# A nanobody against a resolvase/invertase-type recombinase

The target was the resolvase/invertase-type recombinase catalytic domain-containing protein from Actinomycetes.

Target sequence: MSAEDWSPSDLPAVSYIRVAPTTTDEAAREVERQRAKIGLAADRLGLRMADEFVDVGYSGLSMDRPDLRRLLHHVTAHRVGFCVVATRDRLSEDPEDMADIDQAVDDALVAIVVAADHIGPERDGG

Starting nanobody, numbered sequentially: QVQLQESGGGLVQPGGSLRLSCAASGTTVSSSGMGWYRQAPGKERELVASIYRSGLTTYAESVEGRFTISRDNVKNTLYLQMNSLKPEDTAMYYCRDESSNSWGQGTQVTVSS

Structure prediction before any mutation:
């Protein structure tokens, strides 16, 4: 295995989107809302978004989410700097599961970026 | 000093099973993320499966549903149960302690038709 020769400023970012069970049309709209927030935060922070992981129709109270597991494998296998989510509860709504995710990404030296924290205070105020 | 020793490799027919073991010393298999990697001739080493400190597991897409990583904290041993083996699984398999970046010497798995 050869390692990529990265500096911290060159490391890619990945995103994670999760939508709870709902209608197909509402799920599509919610995916777009999360993607838009992530994109805005990424632009403001100068992040290079390389991959997107999406779980549609999955509860935040279960770790049985295929793209969350693919994301964890990906960041362990490759050098990634950032994992961007629209809000923190997209990763998990269970405090113990969230701690497990925090440990896994921290072990891979990945910083979690919550897009809502980096979007301006009047983003909806027009 | 971390030392890892793999065993359990061998020659098997397609569809067969093997269980790999990785005996650890100088570290505790539950105190760090642990992983199984493989390297086929002429290819880069790739991550196959991980088990995190919490017990959470993840897998490469190519092995999902066929391989299972586990650990025995009493025996201080990491395992890889490999079912439904395919010729493309042929490789040298290594265990790794992620926190110390320590590798074993590897065990050969050969799946031939």
């Amino acid at each position: 295995m050869s390692a990529e020769d990265w500096s911290p400023s060159d490391l890619p970012a990945v995103s994670y989107i999760r939508v709870a069970p709902t209608t197909t049309d509402e799920a599509a709209r919610e995916v777009e809302r999360q993607r838009a927030k992530i994109g805005l935060a990424a632009d403001r922070l100068g992040l290079r978004m390389a991959d997107e992981f999406v779980d549609v129709g999955y509860s935040g109270l279960s770790m049985d989410r295929p793209d969350l597991r693919r994301l964890l494998h990906h960041v362990t296998a490759h050098r990634v700097g950032f994992c961007v989510v629209a809000t923190r509860d997209r990763l998990s709504e269970d405090p113990e599961d969230m701690a497990d995710i925090d440990q896994a990404v921290d072990d891979a030296l990945v910083a979690i970026v919550v897009a809502a924290d980096h979007i301006g205070p009047e983003r909806d105020g027009g | 000093q971390v030392q890892l020793q793999e065993s359990g490799g061998g020659l098997v027919q397609p569809g067969g099973s093997l269980r790999l073991s990785c005996a650890a010393s100088g570290t505790t298999v539950s105190s760090s993320g642990m992983g199984w990697y493989r390297q086929a001739p002429g290819k880069e080493r790739e991550l196959v499966a991980s088990i995190y400190r919490s017990g959470l597991t993840t897998y490469a897409e190519s092995v999902e549903g066929r391989f299972t990583i586990s650990r025995d904290n009493v025996k201080n041993t990491l395992y890889l149960q490999m079912n439904s083996l395919k010729p493309e699984d042929t490789a040298m398999y290594y265990c790794r302690d992620e926190s110390s970046n320590s590798w074993g010497q590897g065990t050969q798995v050969t799946v031939s038709s």

Every structure and binding effect here was computed rather than measured, and could be mistaken.

## CDR2 and its neighbors

We began with Y59G, which badly hurt predicted binding. The binder's Y59 had only grazed target H73, yet the variant could not be placed reliably. So small a contact hardly explains that; perhaps glycine loosened the backbone.

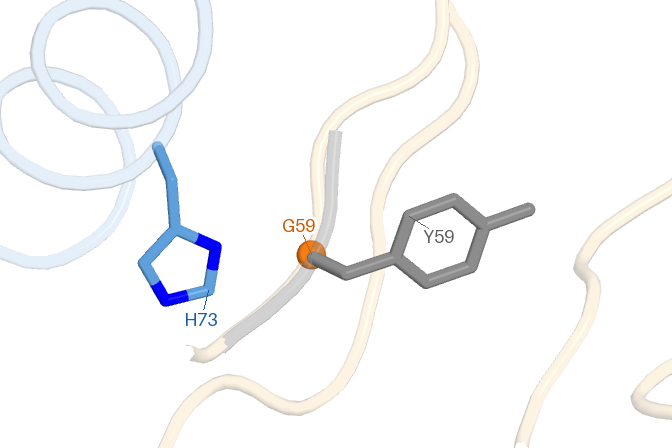
Y59G near target H73, overlaid on the parent's pose, with the old side chain gray, the new one orange and target residues blue. Throughout, dashed lines are the polar contacts of just the one model drawn; some don't hold up in repeat predictions, and the text doesn't count them.

With S54W and T57D introduced, predicted affinity fell steeply. S54 had rested against target D100, and the backbone of T57 had hydrogen-bonded to target R69. No dependable pose emerged. Tryptophan may have been too bulky, but either replacement could have been responsible.

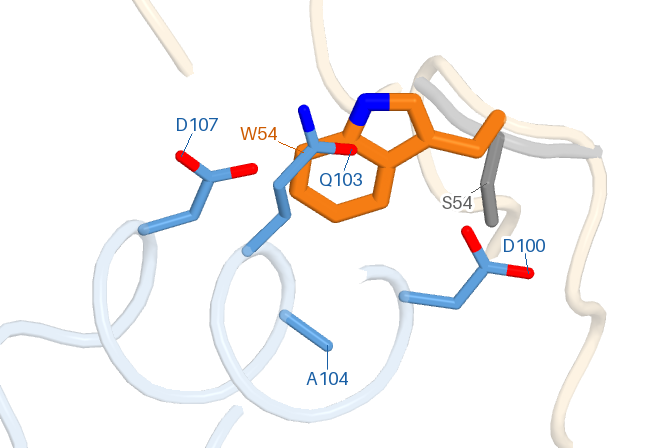
S54W overlaid on the parent's pose, with target D100, Q103, A104 and D107.

Next, R53D with T57I greatly decreased the binder's computed affinity. R53 had lain against target Q103 and formed a salt bridge with D107. Aspartate would put like charges together there, a plausible reason no convincing pose was found, though T57I may also have contributed.

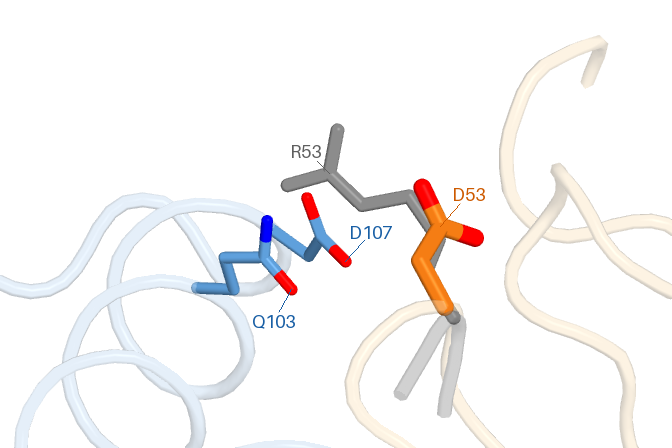
R53D overlaid on the parent's pose, with target Q103 and D107.

In predicted binding, the S54Q and L56D variant was severely impaired, and its placement was uncertain. L56 had leaned on target M63, and S54 on target D100. A carboxylate is a poor partner for methionine, although this step could not separate the two replacements.

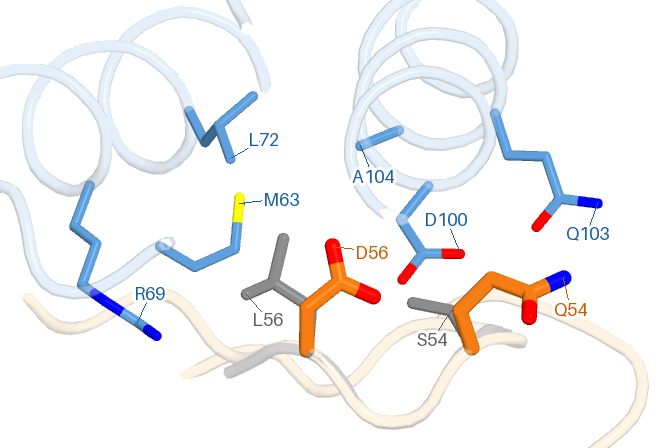
S54Q and L56D overlaid on the parent's pose, with target M63, R69, L72, D100, Q103 and A104.

We then came to L56I with T58R, which also hurt modelled binding badly and left the pose unresolved. Isoleucine kept the greasy character facing target M63 but branched closer to the backbone. T58 had touched target R69, which an arginine might repel. Shape, charge or both could have mattered.

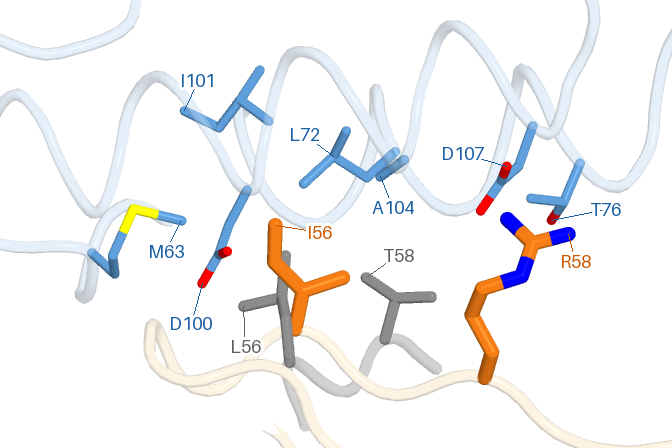
L56I and T58R, with target M63, L72, T76, D100, I101, A104 and D107.

With R53G and Y59S introduced, predicted affinity held about steady, so we kept the starting design as the parent. G53 gave up the contacts with target Q103 and D107, while S59 brushed target H73 as tyrosine had. Apparently neither that salt bridge nor the tyrosine ring was indispensable.

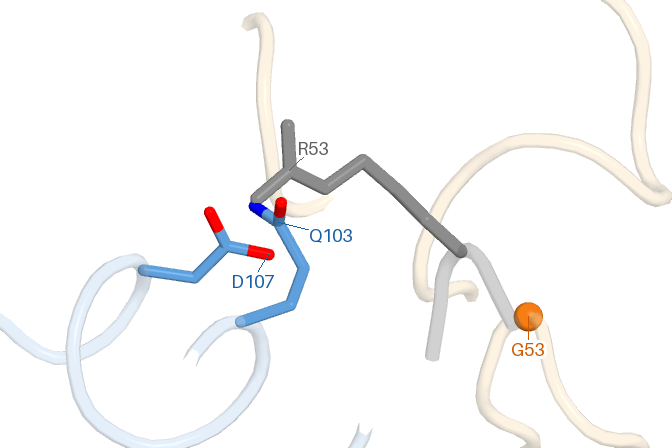
R53G, with target Q103 and D107.

## CDR1, CDR2 and CDR3 against the helices

G33L in CDR1, together with N101D in CDR3, increased computed affinity, and this variant became the parent. G33 had scarcely reached target D107; leucine lay against T76, D107 and A108. Binder position 101 made no lasting contact before or after, and the T57 backbone bond to target R69 disappeared. Filling space at 33 seemed the likelier cause, though it was not tested alone.

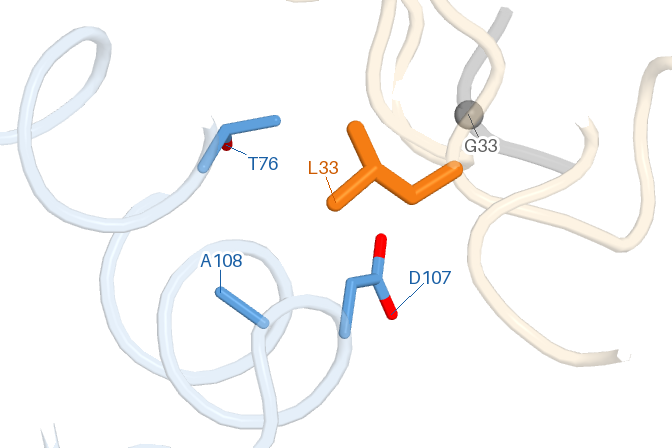
G33L, with target T76, D107 and A108.

The variant combining L56I and Y59G was heavily impaired in predicted binding. With no trustworthy pose, we could not tell what became of the contacts with target M63 and H73. Both replacements had appeared in earlier setbacks, and Y59G alone had sufficed to cause one.

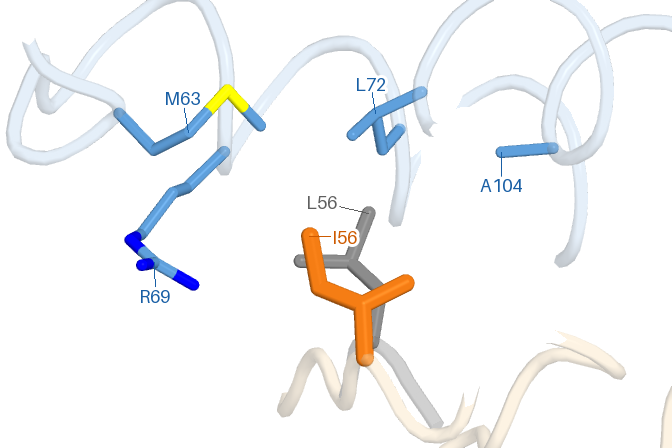
L56I overlaid on the parent's pose, with target M63, R69, L72 and A104.

The following step was L33F, which helped predicted binding and was carried forward. Phenylalanine kept the contacts with target T76 and D107 but not A108, and the backbone of binder A60 gained a hydrogen bond to target H73. The flat ring may have seated the binder better against the helices.

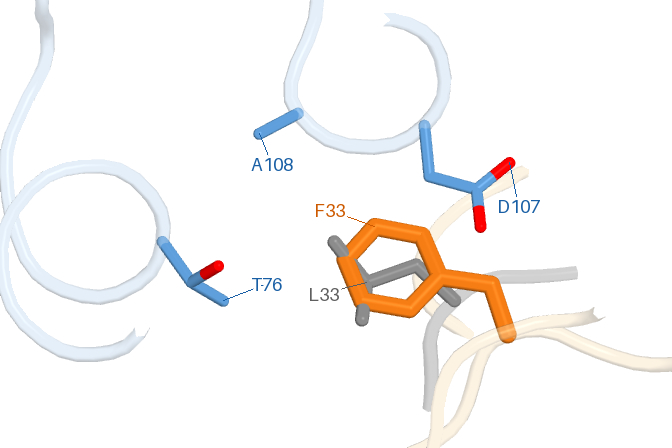
L33F, with target T76, D107 and A108.

## The acidic patch and target T76

With S54R and E98F introduced, modelled affinity rose, giving us a new parent. S54 had touched target D100 and made a backbone hydrogen bond with Q103. Arginine formed salt bridges with target E96 and D100 and lay along A99 and Q103, as suits a long, positive side chain on an acidic helix. In CDR3, F98 settled against target T76, which glutamate had only skimmed. Either replacement, or both, could have produced the gain.

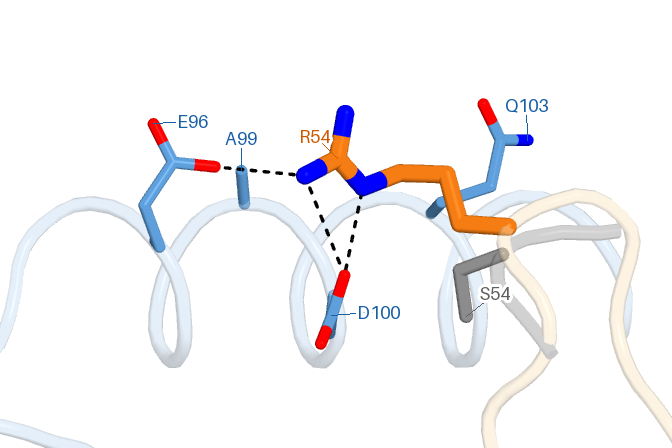
S54R, with target E96, A99, D100 and Q103.

S50V did not appreciably alter predicted affinity, and the parent stayed. Valine met target T76 more fully than serine had, and binder T58 gained a hydrogen bond to target H73. Extra contacts, then, did not guarantee a better design.

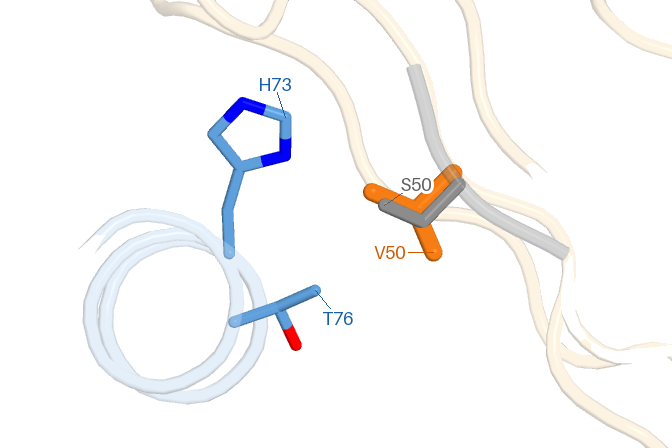
S50V, with target H73 and T76.

## The aromatic contacts and the CDR2 loop

In predicted binding, the Y52K and Y59W variant was greatly impaired, with no credible pose. Y52 had hydrogen-bonded to target T76 and the backbone of L72, while resting on A104 and D107. Lysine would struggle to mimic that rigid ring and hydroxyl, though tryptophan near target H73 may share the blame.

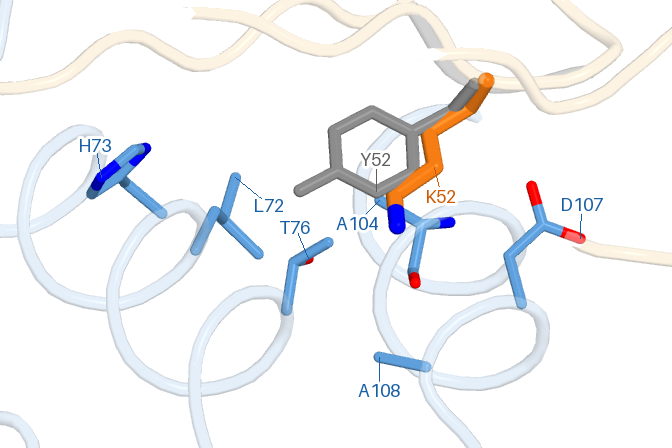
Y52K overlaid on the parent's pose, with target L72, H73, T76, A104, D107 and A108.

We turned to F33R with T58D, which severely hurt computed binding and left the binder's position undetermined. F33 had covered target T76 and D107, and T58 now lay against target L72 and H73. Charges may have suited these close-fitting spots poorly, even with an acid available to arginine.

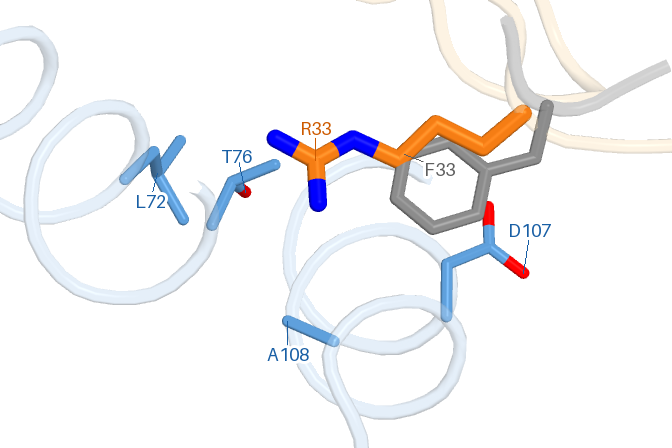
F33R overlaid on the parent's pose, with target L72, T76, D107 and A108.

With Y52K and R54S introduced, predicted affinity fell sharply, and no reliable pose remained. The pair removed both the tyrosine that bonded to target L72 and T76 and the arginine that paired with E96 and D100. Serine at 54 had been workable in earlier parents, which cast suspicion on Y52K without isolating it.

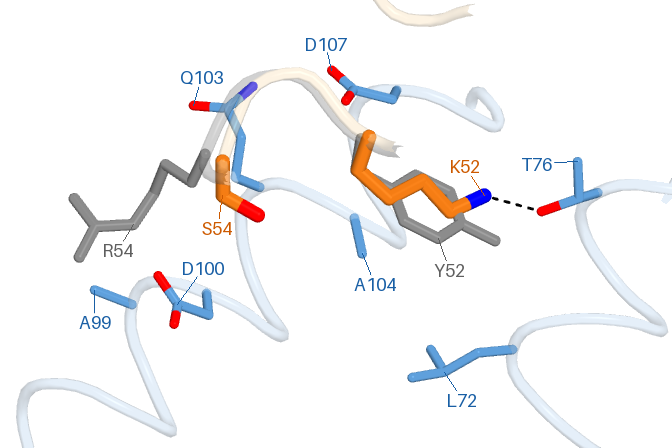
Y52K and R54S, with target L72, T76, A99, D100, Q103, A104 and D107.

L56V, on its own, greatly decreased modelled affinity. Leucine had touched target M63 and D100; valine touched M63 and R69, and the whole binder shifted. F33 left target T76 and D107 for A104, Y52 picked up M63 and L72, and framework L47 lost target A77. Leucine's reach and shape probably helped set the pose, consistent with the setbacks involving isoleucine and aspartate.

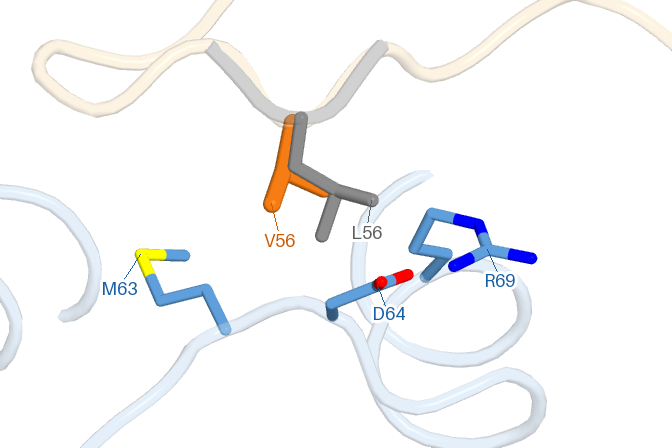
L56V, with the parent overlaid on the new pose, and target M63, D64 and R69.

The F33S and R54S variant was strongly impaired in predicted binding. S33 hydrogen-bonded to target D107 but lost T76, while S54 touched D100 without arginine's salt bridges. Binder Y52 also lost contact with target D107, and R53 lost its close fit and backbone bond there. One new hydrogen bond apparently could not repay those losses.

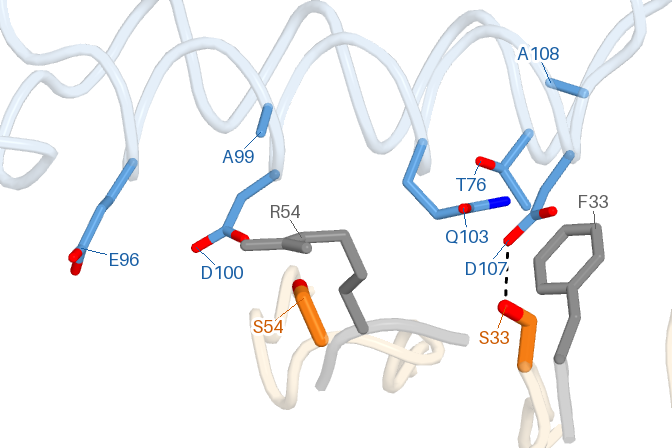
F33S and R54S, with target T76, E96, A99, D100, Q103, D107 and A108.

## The whole interface

The best design was the parent established by S54R and E98F. It carried G33F, S54R, E98F and N101D, had a confidently modelled interface, and was predicted to bind far better than the start.

Final nanobody: QVQLQESGGGLVQPGGSLRLSCAASGTTVSSSFMGWYRQAPGKERELVASIYRRGLTTYAESVEGRFTISRDNVKNTLYLQMNSLKPEDTAMYYCRDFSSDSWGQGTQVTVSS

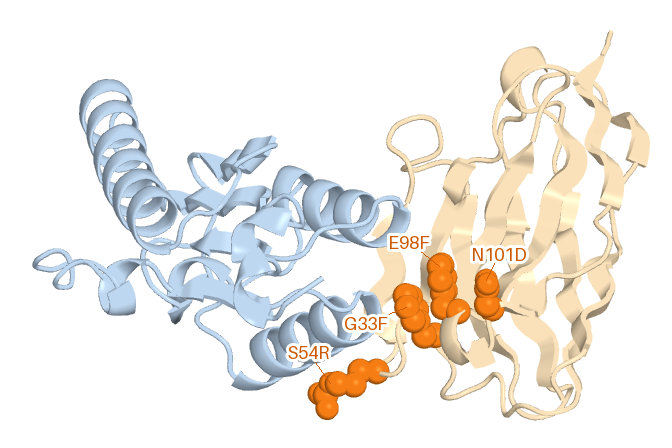
The final complex, with the target pale blue, the binder pale orange and side chains that differ from the start as orange spheres.

So what did this target want? The predictions favored aromatic side chains around its T76: phenylalanine at binder position 33, tyrosine at 52 with its hydrogen bonds, and possibly phenylalanine at 98. They favored leucine at 56, against target M63 and D100, and arginine at 54, facing E96 and D100, although the evidence for that arginine came from paired replacements.

Binder R53 formed salt bridges with target D106 and D107, but had seemed dispensable in the starting design. Around target H73 sat the binder's L47, T58 and A60, while its framework E61 and E64 paired with target R70 and R69, respectively. Those framework residues were never varied.

The clearest things to avoid were glycine at 59 and valine at 56. Less certainly, the predictions disfavored isoleucine at 56, charges at 33, 52, 56 or 58, an acid at 53, and shrinking 33 and 54 together to serine. Overall, they favored a snug, uncharged fit around target T76 and M63, with positive charge toward the acidic helix.